The target is an OB domain-containing protein, or possibly one domain of it. Its site is a surface of strands and loops, where exposed aromatic rings lie among charged and polar side chains.

Here is the target: MKISELVPKQGNVELEEVEVTEKGEIREFSKFGKPGRVCNITVKDDTGSVQMTLWNEQIDEVKEGDKLKITDGWVGEWQGEKQLSTGRNGKFEVLK

And here is the starting design, a helical minibinder of 85 residues: NEEEEEEEASGLSGELRAILRRVGRIVAKAEGEEPEDAEHELMIMLAKVKDIDAFFDLVDRIIELYKQGKLEEIKKLIKEFKKAN

Every structure and binding outcome we discuss is computed rather than measured. Each variant is made from the best design so far and compared with it. Mutated residues are always the binder's, and the partners they touch are always the target's.

We begin with p.Ile19Leu in helix 2 and p.His40Met, p.Ile44Thr and p.Lys48Arg in helix 3. Ile19 rests on the target's Phe32, His40 hydrogen-bonds to Trp74 and the Arg88 backbone, Ile44 covers Trp74, Gly76 and Gln83, and Lys48 lies on Trp78, hydrogen-bonding to Gln51 and Gln83. The modelled interface improves, and all four are kept. Leu19 stays on Phe32, Met40 spans Trp74, Gly87 and Arg88, and Thr44 touches only Gln83. Arg48 trades the Gln51 bond for a salt bridge with Glu81, a plausible gain, though no mutation is isolated.

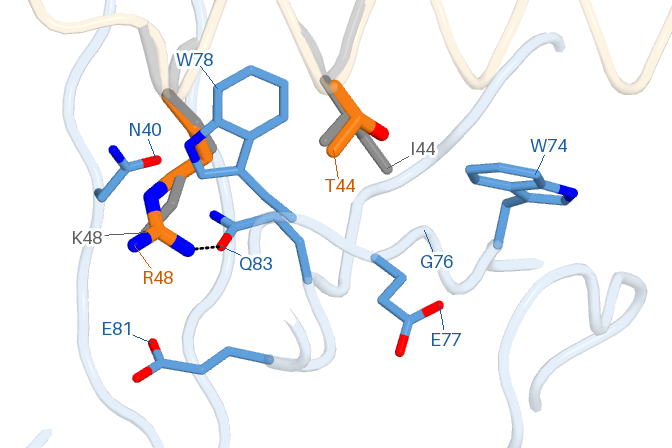
Here are p.Lys48Arg and p.Ile44Thr, old side chains gray and new ones orange, with target residues including Trp78, Glu81 and Gln83 in blue. Each close-up shows one of several predicted models, with close polar atoms joined by dashes; the text goes by what most predictions agree on, which may be fewer bonds.

Next come p.Ser10Thr in helix 1 and p.Glu15Val in helix 2. Ser10 only grazes the target, while Glu15 meets Phe32 and forms a salt bridge with Lys34. Predicted binding is about the same, so neither is kept. Thr10 remains peripheral, and Val15 holds Phe32 without the bridge, suggesting that this charge pair matters little.

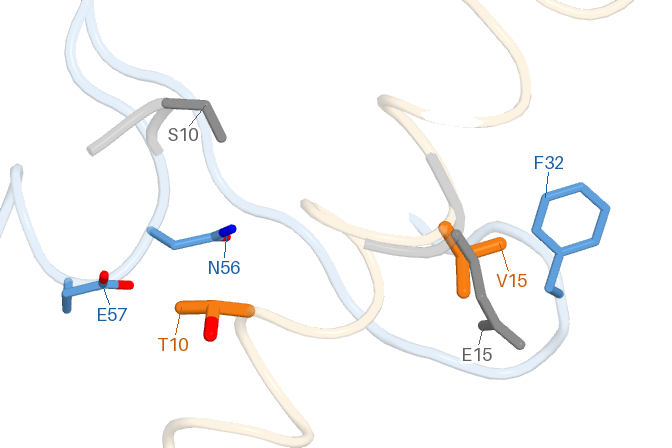
With the old binder laid onto the new pose, p.Ser10Thr and p.Glu15Val appear beside target Phe32, Asn56 and Glu57.

In the loop after helix 3 we have p.Val49Tyr and p.Lys50Tyr. Val49 touches Trp78 and bonds through its backbone to Arg27, which Lys50 just brushes. The pair is predicted to impair binding. Both tyrosine backbones bond to Arg27, but the binder's Arg48 loses Glu81, perhaps because the rings disturb the neighbouring helix end.

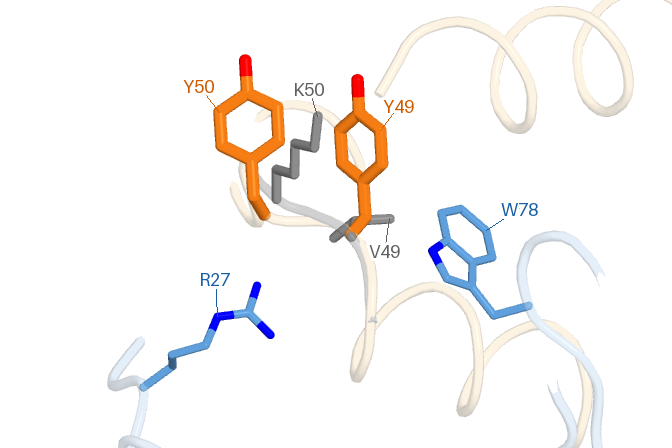
Target Arg27 and Trp78 are shown with p.Val49Tyr and p.Lys50Tyr.

Now take p.Ala9Val, at the fringe of the interface, with p.Leu16Phe, where leucine leans on Phe29. The modelled interface holds level, and we keep neither. Phe16 additionally reaches Lys31, Lys34 and Pro35, but the binder's Glu15 leaves Phe32, so gains and losses may cancel.

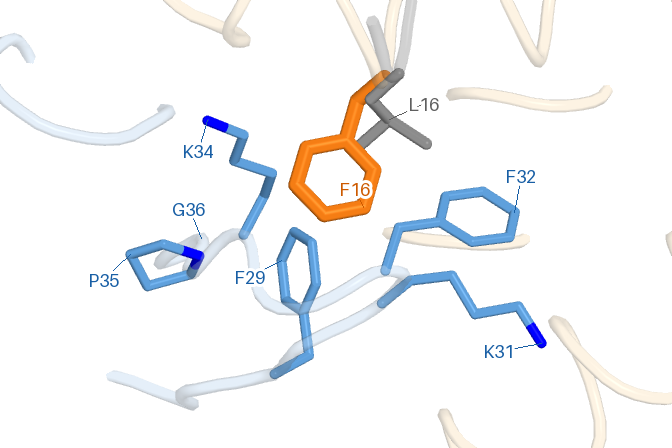
We see p.Leu16Phe near target Phe29, Lys31, Lys34 and Pro35.

Consider p.Ala47Asn and p.Phe56Val. Ala47, in helix 3, sits against Thr53 and Trp55, its backbone bonded to Arg27 and Asn40; Phe56, in helix 4, meets Phe29 and Lys31. The modelled interface deteriorates sharply. Asn47 makes side-chain bonds to Asn40 and Thr53 but loses the backbone bond to Asn40, Val56 exchanges Phe29 for Phe32, and the Glu81 bridge disappears. Crowding at 47 and lost aromatic packing could both contribute.

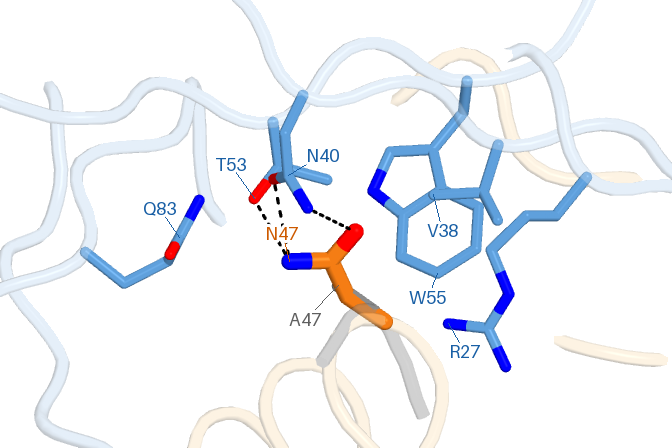
Target Asn40, Thr53 and Trp55 surround p.Ala47Asn.

The next variant combines p.Leu46Met in helix 3 with p.Asp51Ser in the following loop. Leu46 touches Trp55, and Asp51 has no steady partner. This is predicted to improve binding, and both go forward. Ser51 merely skims Arg27, while Met46 reaches Phe29 as well as Trp55. Its longer, flexible chain may fit better between those rings.

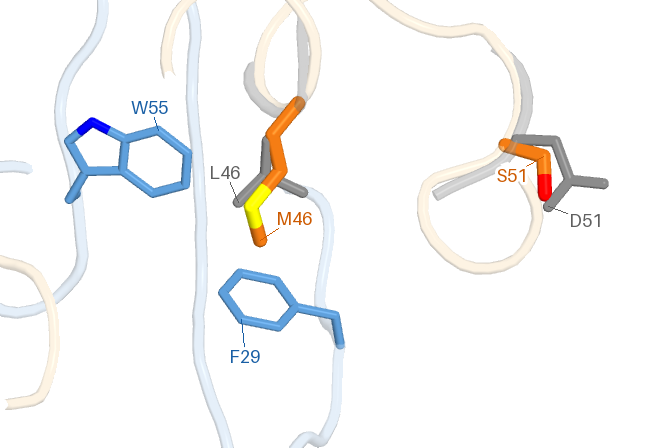
Here p.Leu46Met and p.Asp51Ser appear with target Phe29 and Trp55.

With p.Glu15Gln and p.Arg48Tyr, we change the salt-bridge partners of the target's Lys34 and Glu81. The modelled interface deteriorates. Gln15 hydrogen-bonds to Lys34, and Tyr48 to Asn40, Thr53 and Gln83, yet these neutral bonds apparently cannot replace the charge pairing.

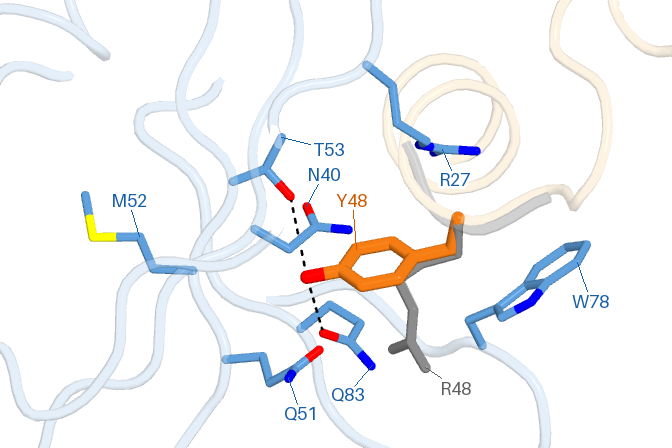
This view shows p.Arg48Tyr among target Asn40, Thr53, Trp78 and Gln83.

Then p.Leu12Phe, in a loop touching Trp55, joins p.Met40His, p.Thr44Ile and p.Arg48Lys, along the helix face contacting Trp74, Gln83 and Glu81. Together they are predicted to impair binding. Phe12 stays on Trp55, and the other three recover their starting contacts, without Glu81. That hints that helix 3 supplied the first improvement.

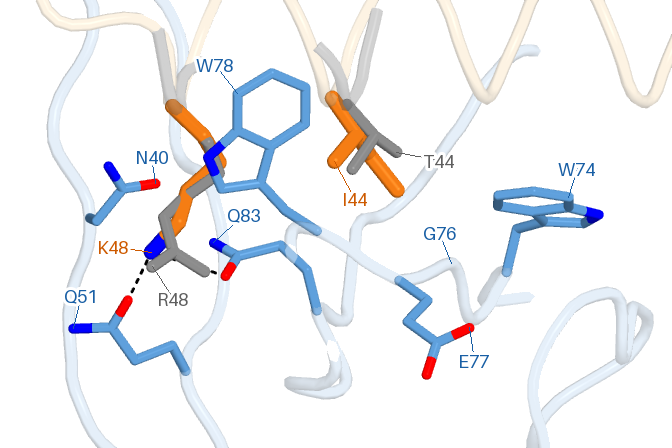
Target Trp74, Trp78 and Gln83 accompany p.Arg48Lys and p.Thr44Ile.

What about p.Glu33Asp, p.Glu39Ala, p.Met40Arg and p.Asp60Gly? Glu33 pairs with Lys9, Glu39 with Arg88, Met40 lies across Trp74, Gly87 and Arg88, and Asp60 grazes Lys31. The set is predicted to impair binding severely. Both salt bridges go, Gly60 has no steady contact, and Arg40 retains only Trp74. Adding positive charge near the target's Arg88 while removing an acid is probably unfavorable, and glycine may loosen helix 4.

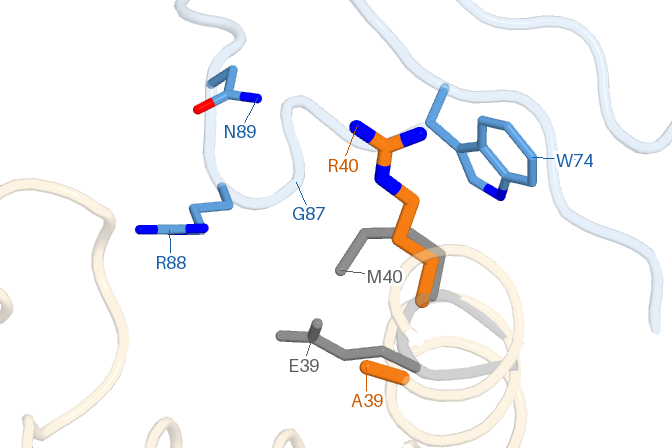
We see p.Met40Arg and p.Glu39Ala beside target Trp74, Gly87 and Arg88.

Next, p.Leu19Tyr and p.Val49Phe replace residues resting on Phe32 and Trp78, respectively. The modelled interface deteriorates. The rings keep those partners, but the binder's Glu15 loses its bridge to Lys34 and its Lys82 a bond to Gln79. Extra bulk at 49 is again a suspect.

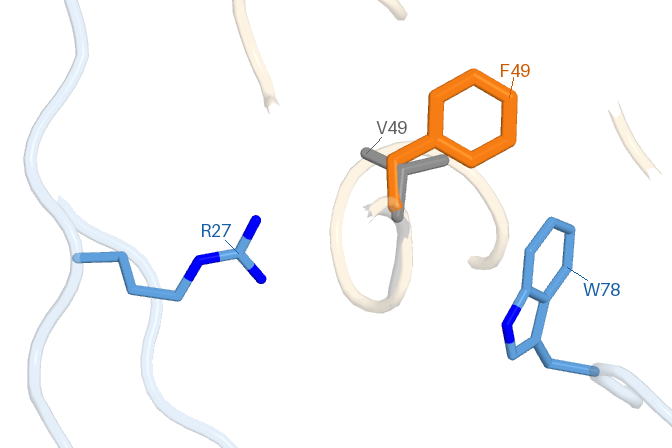
Here is p.Val49Phe with target Arg27 and Trp78.

We turn to p.Arg48Gln and p.Phe56Trp. Arg48 engages Trp78, Glu81 and Gln83, and Phe56 meets Phe29 and Lys31. These mutations are predicted to impair binding. Trp56 keeps the same partners, whereas Gln48 gains a bond to Asn40 but gives up Glu81, the likelier cost.

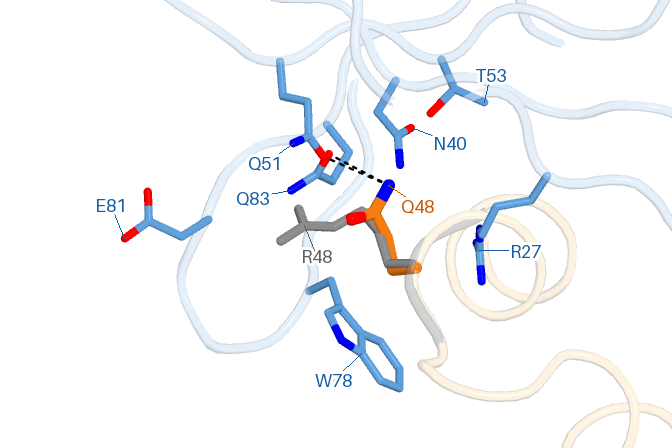
Target Asn40, Trp78, Glu81 and Gln83 frame p.Arg48Gln.

Another variant carries p.Gly11Tyr, p.Met46Leu, p.Ala47Ile and p.Arg48Glu. The loop backbone at Gly11 bonds to Asn56, Met46 links Phe29 and Trp55, Ala47 sits on Thr53, and Arg48 pairs with Glu81. The modelled interface deteriorates greatly. Tyr11 loses Asn56, Leu46 loses Phe29, Ile47 loses the backbone bond to Asn40, and Glu48 brings an acid toward Glu81. Any of these might contribute.

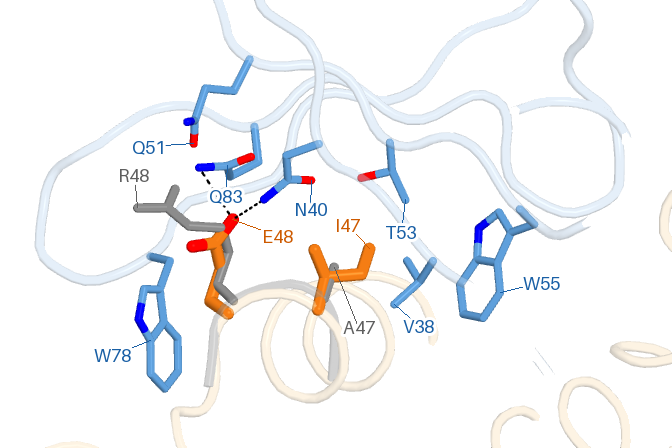
This view shows p.Ala47Ile and p.Arg48Glu near target Asn40, Thr53, Trp55 and Trp78.

Now come p.Met40Asn, p.Thr44Ile, p.Arg48Lys and p.Ile78Val. The first three positions contact Arg88, Gln83 and Glu81, among others; the binder's Ile78, in helix 5, has no steady partner. The combination is predicted to impair binding. Although Ile44 regains Trp74, Asn40 loses Gly87 and Arg88, and Lys48 lacks the bridge, which suggests that reach matters at 40 and 48.

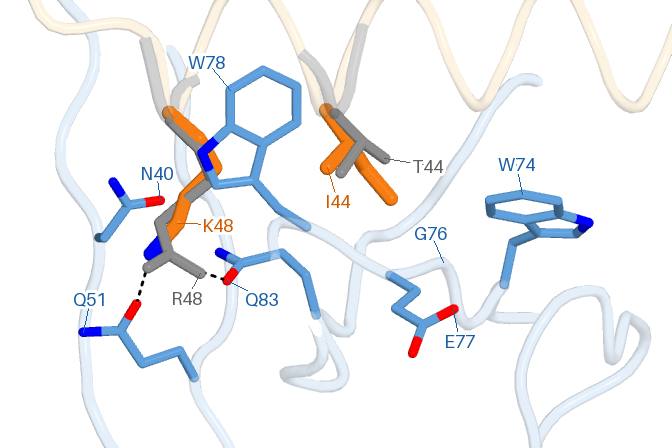
Here p.Arg48Lys and p.Thr44Ile lie beside target Gln51, Trp74, Trp78 and Gln83.

Take p.Glu15Trp with p.Asn85Gln. Glu15 contacts Phe32 and Lys34, while Asn85, at the binder's tail, hardly reaches Trp78 and Gln79. The modelled interface improves, and both are carried forward. Trp15 spreads over Phe29, Lys31, Phe32 and Lys34, and Gln85 settles on Trp78. Either may help, since a broad ring suits aromatic and lysine neighbours, and glutamine reaches farther than asparagine.

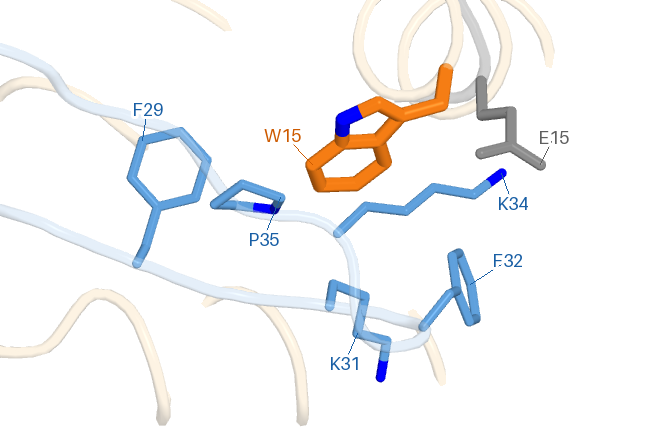
Target Phe29, Lys31, Phe32 and Lys34 are drawn around p.Glu15Trp.

We follow with p.Glu4Asn, which alters a residue without steady contacts, and p.Trp15Gln, on that same target patch. Predicted binding is essentially unchanged, and the best design so far stands. Asn4 stays unengaged, while Gln15 touches Phe32 and hydrogen-bonds to Lys34. So we cannot simply credit tryptophan for the preceding gain.

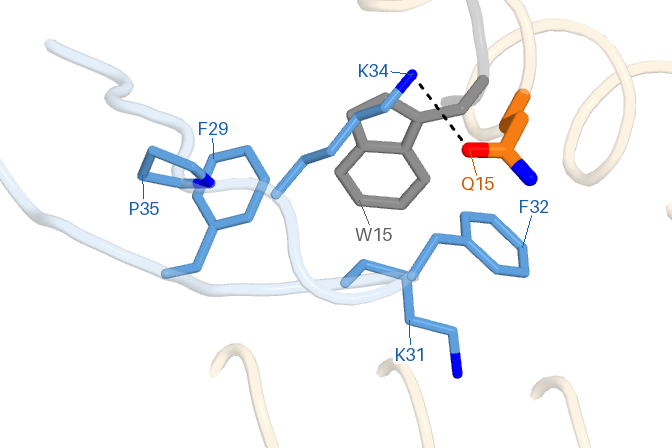
We see p.Trp15Gln against target Phe29, Phe32 and Lys34.

In helix 3, p.Glu36Trp and p.Glu39Asp change two acids that pair with Arg88. The modelled interface is much the same, and neither is adopted. Asp39 preserves its bridge and the Trp36 backbone bonds to Arg88, so one acid may suffice.

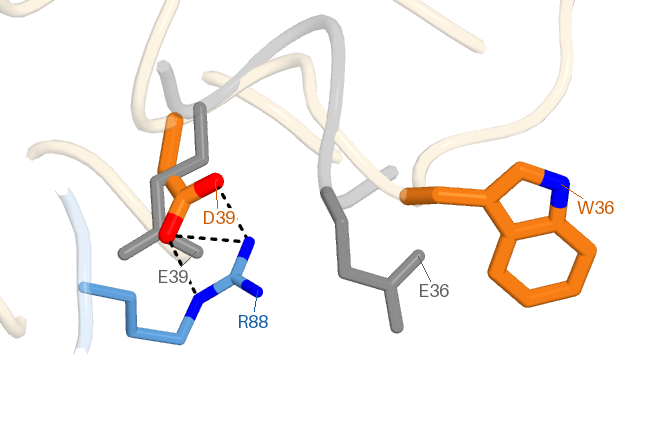
Target Arg88 is shown with p.Glu39Asp and p.Glu36Trp.

Consider next p.Glu41Gln, p.Thr44Ser, p.Arg48Met and p.Val49Gln. Glu41 pairs with Lys9, Thr44 touches Gly76 and Gln83, Arg48 pairs with Glu81, and Val49 leans on Trp78. This variant is predicted to impair binding heavily. Gln41 bonds to the Glu77 backbone, Ser44 bonds to Gln83, and Met48 still packs, but both salt bridges vanish and Gln49 leaves Trp78. The losses probably add up.

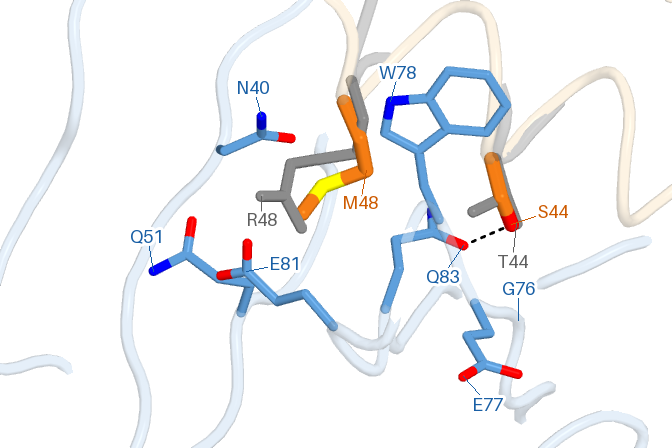
Here are p.Arg48Met and p.Thr44Ser with target Trp78, Glu81 and Gln83.

Then we have p.Ala9Ser, where alanine skims Gln58, Gly90 and Lys91, and p.Arg48Trp, where arginine holds Trp78, Glu81 and Gln83. The modelled interface deteriorates. Ser9 stays marginal. Trp48 lies against Asn40, Gln51, Trp78 and Gln83, but that packing seems a poor substitute for the salt bridge and the hydrogen bond to Gln83.

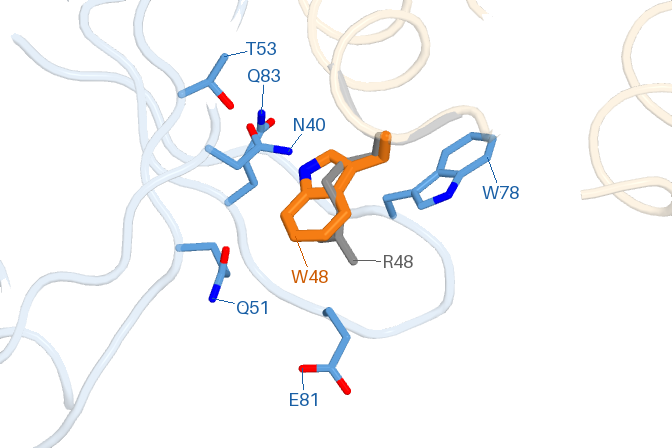
This view shows p.Arg48Trp among target Asn40, Gln51, Trp78 and Gln83.

The best design overall therefore carries p.Glu15Trp, p.Ile19Leu, p.His40Met, p.Ile44Thr, p.Leu46Met, p.Lys48Arg, p.Asp51Ser and p.Asn85Gln. Its modelled interface improves greatly on the start and is predicted with confidence.

Its sequence is: NEEEEEEEASGLSGWLRALLRRVGRIVAKAEGEEPEDAEMELMTMMARVKSIDAFFDLVDRIIELYKQGKLEEIKKLIKEFKKAQ

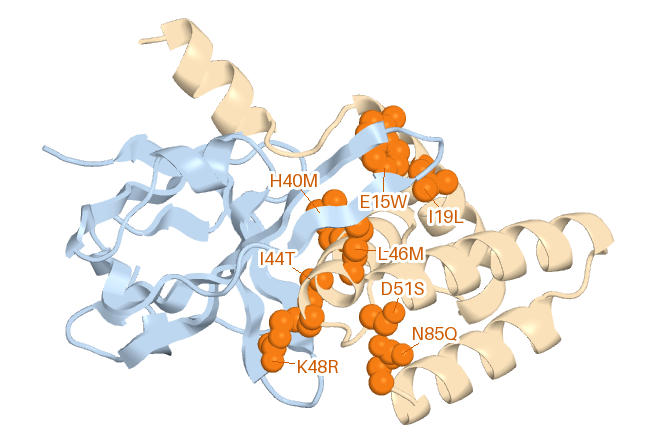
The whole final complex shows the target in pale blue and the binder in pale orange, with side chains that differ from the start as orange spheres.

So what does this target want? The predictions favor an interface built on the binder's helix 3, with arginine at 48 to lie on the target's Trp78, bond to Gln83 and pair with Glu81. Every variant replacing it fares worse, though none changes it alone. They also favor methionine at 40 across Trp74, Gly87 and Arg88, threonine at 44 on Gln83, methionine at 46 between Phe29 and Trp55, and acids facing Lys9 and Arg88. Around that core, they favor designs with phenylalanine at 56 on Phe29 and glutamine at 85 on Trp78, while binder position 15 tolerates several side chains.

What the predictions disfavor, always in combination with other mutations, is enlarging the binder's Ala47, replacing its Val49 with a ring or a polar chain, and putting a polar or positive residue at 40. In these models, extra contacts count for little when they cost that compact fit or the bridge to the target's Glu81.